The target is the helix-turn-helix DNA binding domain protein from Stormageddonvirus.

Target sequence: MTTTTEPKKPPRFATGALVAHNLRRLRTETGMSQKDFSDLCHASGLAWSPARMSNAETNAVPVNAIHELVALRDLLSKLLDRHVSLDEFFEPVPDGEPDLA

Starting nanobody, numbered sequentially along the chain: QVQLQESGGGLVQAGGSLRLSCAASERNSRIVAYGWFRQGPGKEREFAAAILWYGGKTYYADSVKGRFTISRDNDKNTVYLQMNSLKPDDTAVYYCAAGGVEALSNYDRESKYDYWGQGTQVTVSS

This is the structural model for those sequences.
Amino acid sequence: MTTTTEPKKPPRFATGALVAHNLRRLRTETGMSQKDFSDLCHASGLAWSPARMSNAETNAVPVNAIHELVALRDLLSKLLDRHVSLDEFFEPVPDGEPDLA
Amino acid sequence: QVQLQESGGGLVQAGGSLRLSCAASERNSRIVAYGWFRQGPGKEREFAAAILWYGGKTYYADSVKGRFTISRDNDKNTVYLQMNSLKPDDTAVYYCAAGGVEALSNYDRESKYDYWGQGTQVTVSS
């Protein structure tokens, strides 16, 4: 016997756009420019150029590997001096906020 | 090649104040933590204070907490150490240090800082 579920309302943003939006939000919270942040990513073993960072934040080239999300999360946690959960990359964009990605 | 230059040291009476400055020769995006370490006569160098550059969070050794304040001026690439209520035991050479991500989690470990100034002498008389 199956439980009937109503179709979910499509999310305001697709999953890739949510990751892009939340990455930009978290980087902006650090106060670092895309260039400075990408340089620090290099020092931490994530070889992202400023262009790759921009493309990730606009969802032009989505974050395409789990190990990249983990590396970004770990770096963000250190920079923000708090636990950053991987779930924060998928947080819904609050109503009324523009899509920055 | 960031170069760090401390200034502001000198002779002060107990109970007095001094402000140390640490000017960085350039902004390096890989530097995200600055610290002050000190070495008193016949002692090993010890942690005094640290600041995370982008977030501004500060940390202090118990021996200076409440008396010292670390701060930064982003426009001048300069870190400050305001030292109040100075005691003779605060007499030391004070070193500015800068480090990358490894220093973020280990701000009190001198081995995790990559760049060091030459130090400035602080002498607190009775």

All structures and effects described here are computed predictions, and none has been checked at the bench.

## Candidate 1: Y54K and K57Y

In the binder's CDR2, Y54 rests against target M32, while K57 forms a salt bridge with target D81. Swapping the two side chains is predicted to destabilize the complex, so the starting design remains the template. The candidate has no reliable pose to inspect. The swap probably costs an ion pair and puts a charge beside methionine, but the two effects cannot be separated.

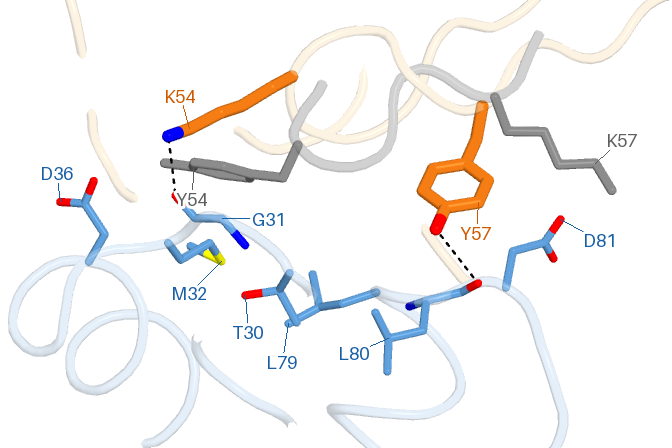
Y54K and K57Y near target M32 and D81, with old side chains in gray, new ones in orange and target residues in blue. Only one of the repeated predictions is pictured each time, with dashes for its possible hydrogen bonds; the discussion ignores those that don't recur across predictions.

## Candidate 2: R30I

R30, in CDR1, touches A43 on a target helix. With isoleucine in its place, the complex is predicted to be more stable, and this candidate becomes the template. I30 keeps the contact with A43 and adds target L40. A compact, branched hydrocarbon likely suits this nonpolar helix face better than a long, charged side chain does.

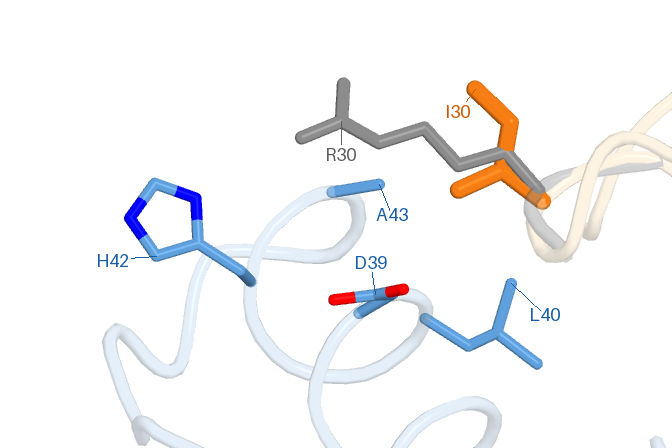
R30I beside target D39, L40, H42 and A43.

## Candidate 3: V101L

V101 reaches target L40 from CDR3, and leucine lengthens it by one carbon. Predicted stability is essentially unchanged, and the template keeps valine. L101 touches target L75 as well as L40, and binder S29 now leans on target D39. These added contacts bring no evident benefit.

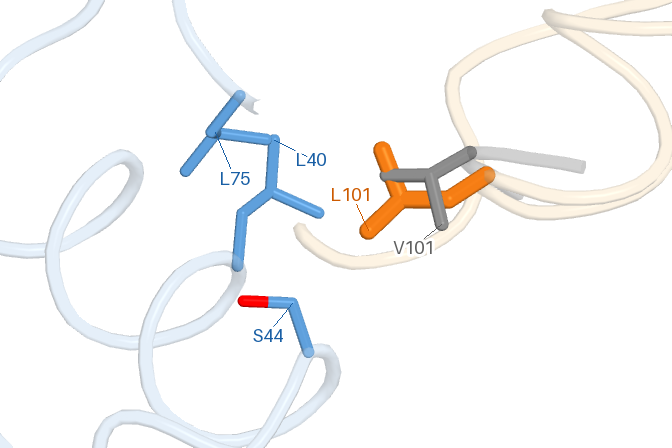
V101L among target L40, S44 and L75.

## Candidate 4: I30F and V32I

Two CDR1 side chains grow: I30, which lies against target L40 and A43, and V32, which meets target L40 and L79. The pair is predicted to destabilize the complex severely and is dropped. No convincing binding mode emerges. Since both positions press on L40, overcrowding is a plausible cause, though either mutation could be responsible.

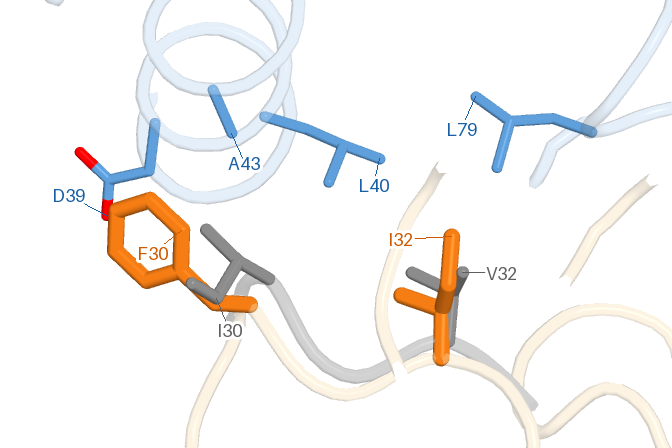
I30F and V32I with target D39, L40, A43 and L79.

## Candidate 5: Y54H and L104D

In the template, Y54 contacts target M32 and hydrogen-bonds to target D36, while L104 of CDR3 lies against target K78 and L79. Substituting histidine and aspartate, respectively, lowers the predicted stability of the complex, and neither is kept. The binder's placement becomes uncertain. Histidine may be too short to replace the tyrosine hydroxyl, and a carboxylate may be poorly solvated next to L79.

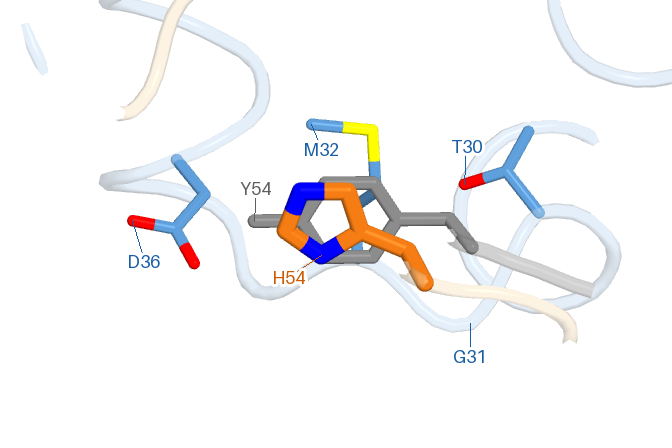
Y54H near target T30, G31, M32 and D36.

## Candidate 6: Y54W

Here Y54 changes alone, offering a larger ring to its target partners M32 and D36. Tryptophan is predicted to destabilize the complex, so tyrosine stays. W54 still lies against M32, but the hydrogen bond to D36 is gone. An aromatic ring by itself seems insufficient, and tyrosine's shape or hydroxyl probably matters.

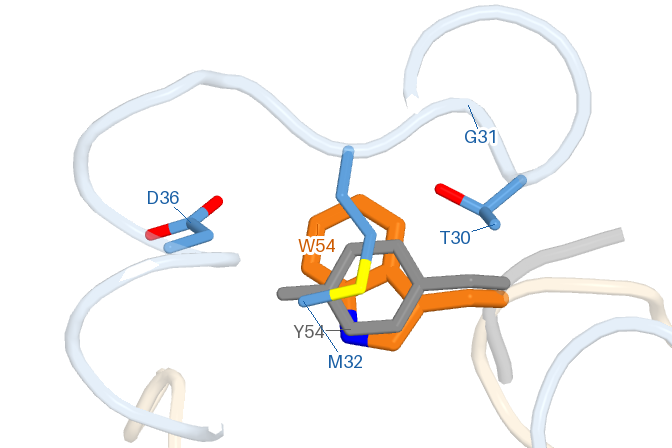
Y54W with target M32, D36 and the nearby T30 and G31.

## Candidate 7: I30R and S111D

I30, in contact with target L40 and A43, reverts to arginine, while S111, a CDR3 residue with no lasting target contact, becomes aspartate. The prediction is a destabilized complex, and the template stands. R30 touches only A43, and D111 finds no steady partner. Because this undoes candidate 2, losing L40 is the simplest explanation.

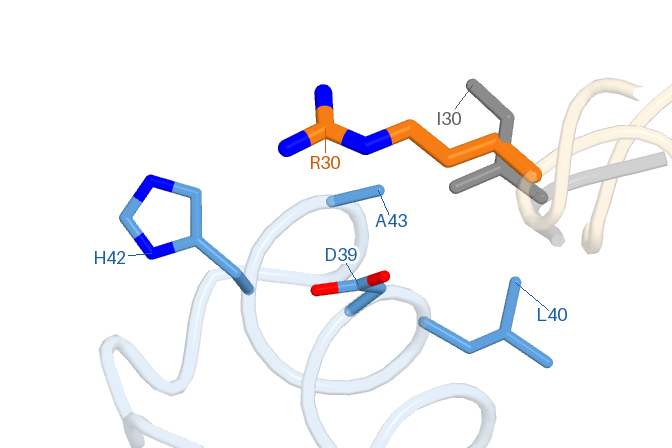
I30R alongside target D39, L40, H42 and A43.

## Candidate 8: I30R and G55E

The same reversion beside target L40 and A43 now comes with glutamate at G55, a CDR2 residue that only grazes target T30. Together they are predicted to destabilize the complex and are set aside. There is no trustworthy pose from which to read contacts. Arginine at position 30 could account for the loss, so we learn little about E55.

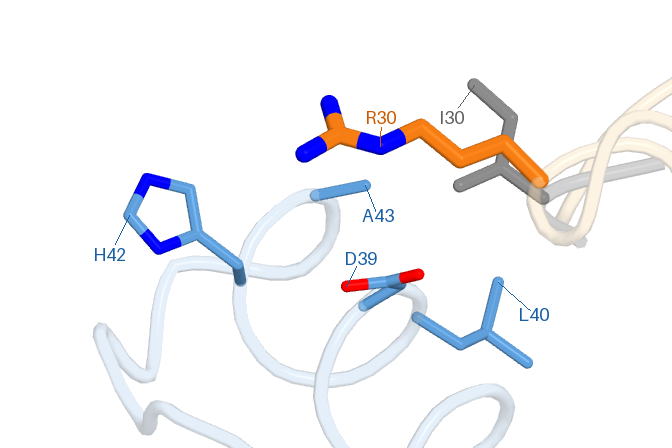
I30R and the target residues around it, including L40 and A43.

## Candidate 9: S105R

S105 in CDR3 makes only glancing contact with target K78. Arginine here is predicted to destabilize the complex sharply, and serine is retained. The binder no longer settles into a well-defined position. A bulky cation next to a lysine suggests charge repulsion, crowding or both.

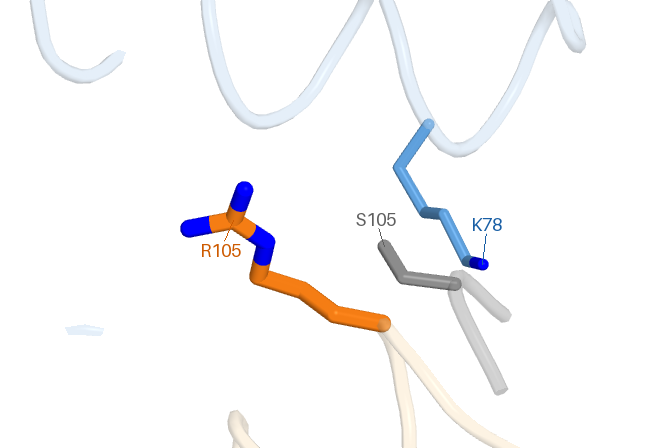
S105R next to target K78.

## Candidate 10: S29H

In CDR1, S29 sits against target D36 and hydrogen-bonds to target D39. The complex is predicted to lose stability when histidine replaces it, so the mutation is discarded. The new contacts cannot be assigned with confidence. A small hydroxyl presumably fits close to these two aspartates in a way that an imidazole ring cannot.

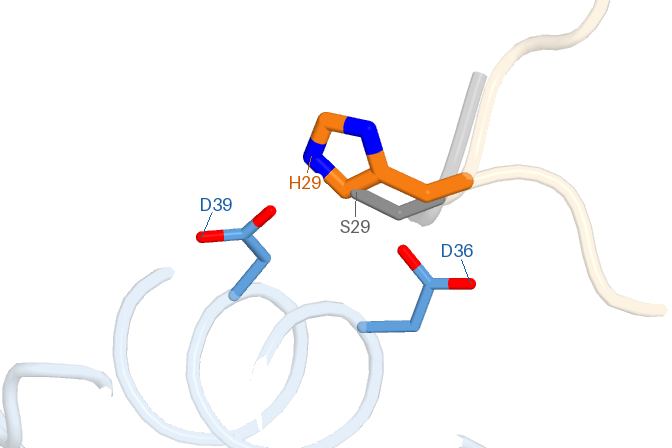
S29H beside target D36 and D39.

## Candidate 11: L104E

Binder L104, which contacts target K78 and L79, becomes glutamate. This single mutation is predicted to destabilize the complex and is not carried forward. One might expect a salt bridge to K78, but no dependable pose appears. As with aspartate in candidate 5, the cost of placing a charge near L79 may outweigh any attraction to the lysine.

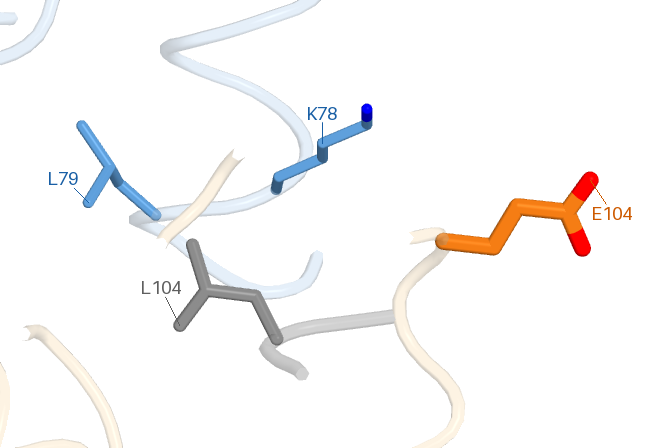
L104E laid onto the template's pose, with target K78 and L79.

## Candidate 12: L52K and L104A

L52 in CDR2 skims target K78, L79 and D81, and becomes lysine. L104, lying against K78 and L79, shrinks to alanine. The combination is predicted to stabilize the complex and becomes the template.

K52 forms a salt bridge with D81, while A104 has no persistent contact. Target K78 finds other partners in CDR3, packing against V101 and pairing with E102. The new ion pairs likely outweigh the lost leucine contacts, and alanine may make room for the rearrangement, but neither mutation is tested alone.

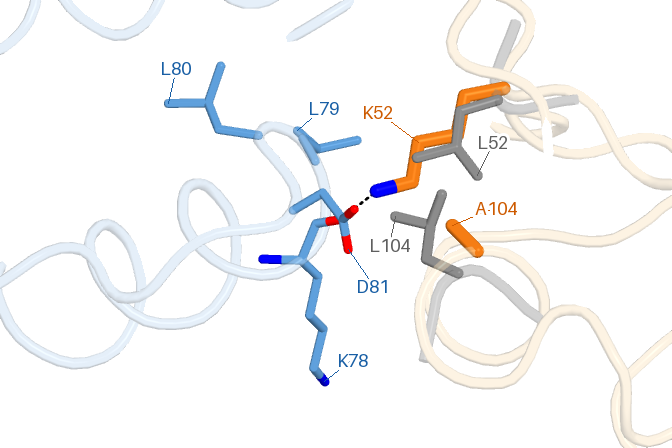
L52K and L104A along target K78, L79, L80 and D81.

## Candidate 13: V32L and E102S

Binder V32, nestled against target L40 and L79, grows to leucine, and E102, the salt-bridge partner of target K78, becomes serine. A large destabilization is predicted, leaving the template as it is. The candidate cannot be placed reliably on the target. Serine cannot supply the lost charge, and leucine may be too large, echoing the enlargement of V32 in candidate 4. Either could dominate.

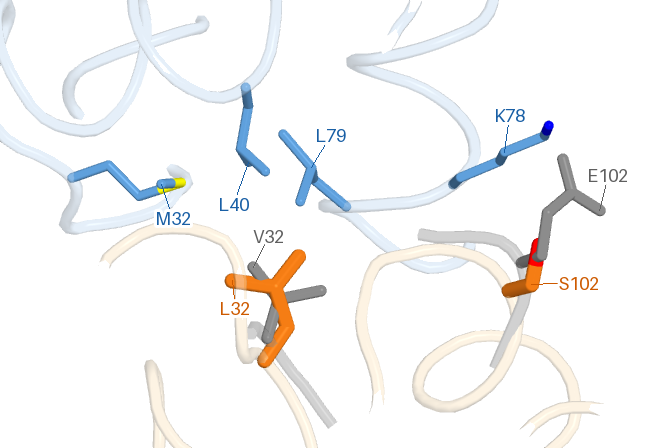
V32L and E102S with target M32, L40, K78 and L79.

## Candidate 14: G55F

Binder G55, just brushing target T30, acquires an aromatic side chain. Phenylalanine is predicted to stabilize the complex and joins the template. F55 lies against target L80, and its backbone hydrogen-bonds to the backbone of T30. The benefit could come from these contacts, or simply from restraining CDR2 by replacing a flexible glycine.

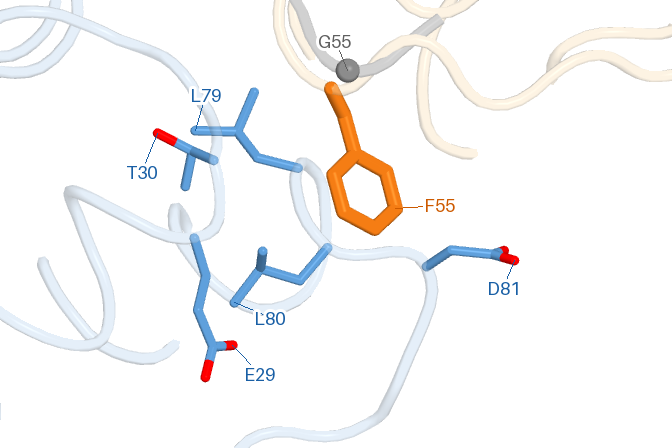
G55F near target E29, T30, L79, L80 and D81.

## Candidate 15: A33L and S105P

A33 in CDR1 has no steady contact with the target, whereas S105 in this template rests against target K78. Changing them to leucine and proline is predicted to stabilize the complex, and both are carried forward.

L33 still has no regular target partner, P105 keeps the K78 contact, and binder Y54 loses its hydrogen bond to target D36. The contacts therefore do not explain the gain. Proline may stiffen CDR3, or leucine may improve packing within the nanobody.

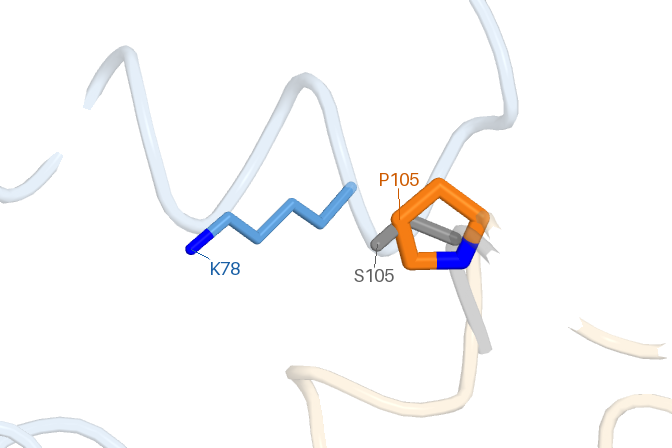
S105P beside target K78.

## Candidate 16: K112Q

K112 belongs to CDR3 but makes no sustained contact with the target. Glutamine is predicted to neither stabilize nor destabilize the complex appreciably, and the template keeps lysine. Q112 is similarly unengaged, which suggests that the positive charge here matters little to the interface.

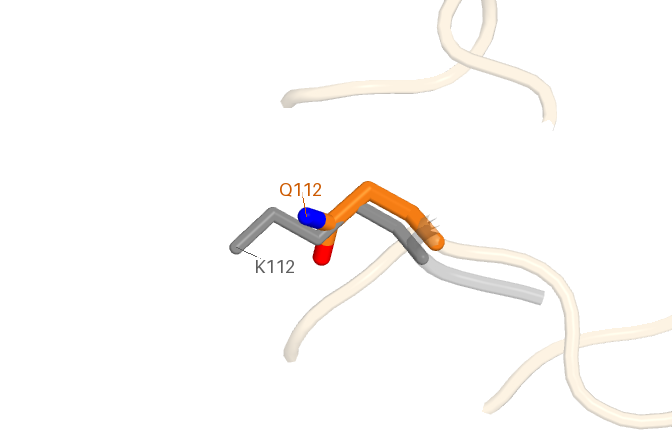
K112Q, with no target residue close enough to be drawn.

## Candidate 17: Y59F and K112Q

Y59 in CDR2 both leans on target D81 and hydrogen-bonds to it. Its hydroxyl is removed, and K112Q is repeated away from the interface. This pair is predicted to destabilize the complex and is not adopted. F59 still touches D81 but cannot donate the hydrogen bond, and Q112 again has no steady partner. Since K112Q alone is neutral, the missing hydroxyl is the likely cause.

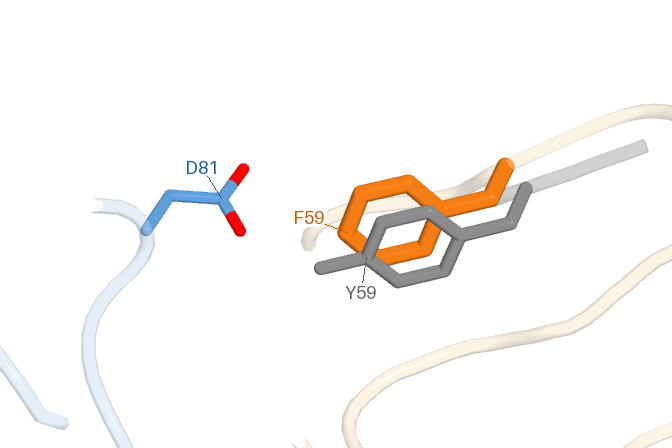
Y59F next to target D81.

## Candidate 18: F55N

Binder F55, which contacts target L80 and shares a backbone hydrogen bond with target T30, becomes the smaller, polar asparagine. The predicted stability of the complex holds about level, and phenylalanine stays.

N55 only brushes target E29 and T30. Elsewhere, binder S29 gains a hydrogen bond to target D36, binder I30 loses contact with target D39, and binder K52 moves its hydrogen bond from the backbone of target K78 to that of L79. These shifts may compensate for the lost contacts, or the gain in candidate 14 may owe more to replacing glycine than to adding a ring.

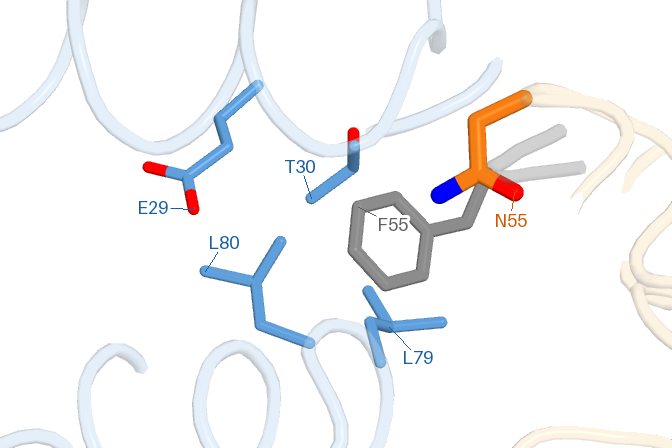
F55N with target E29, T30, L79 and L80.

## The final design and what the target wants

The best design overall is candidate 15, which carries R30I, A33L, L52K, G55F, L104A and S105P. Its complex is predicted to be far more stable than the starting one, although confidence in the modelled interface is only moderate.

Final sequence: QVQLQESGGGLVQAGGSLRLSCAASERNSIIVLYGWFRQGPGKEREFAAAIKWYFGKTYYADSVKGRFTISRDNDKNTVYLQMNSLKPDDTAVYYCAAGGVEAAPNYDRESKYDYWGQGTQVTVSS

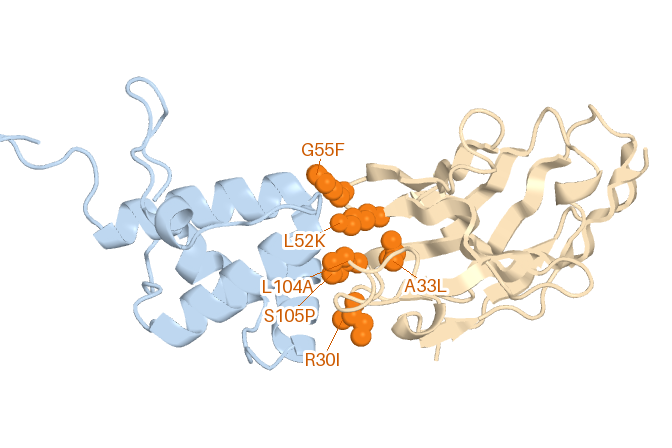
The whole final complex, with the target in pale blue, the binder in pale orange and the side chains that differ from the start as orange spheres.

The predictions favor modestly sized aliphatic side chains over the target's nonpolar patch of L40, A43, L75 and L79, supplied by binder I30, V32 and V101. Around that patch, they favor well-placed polar partners: binder S29 for target D39, binder E102 for target K78, and binder K52, K57 and the Y59 hydroxyl for target D81. Tyrosine is the preferred residue at binder position 54, against target M32. Phenylalanine and asparagine serve about equally at 55, and proline is accommodated at 105.

They disfavor arginine at binder positions 30 and 105, histidine at 29, tryptophan at 54, an acidic residue at 104 and loss of the hydroxyl at 59. Extra bulk at 30 or 32 and removal of the charge at 57 or 102 also look risky, though that evidence comes only from paired mutations.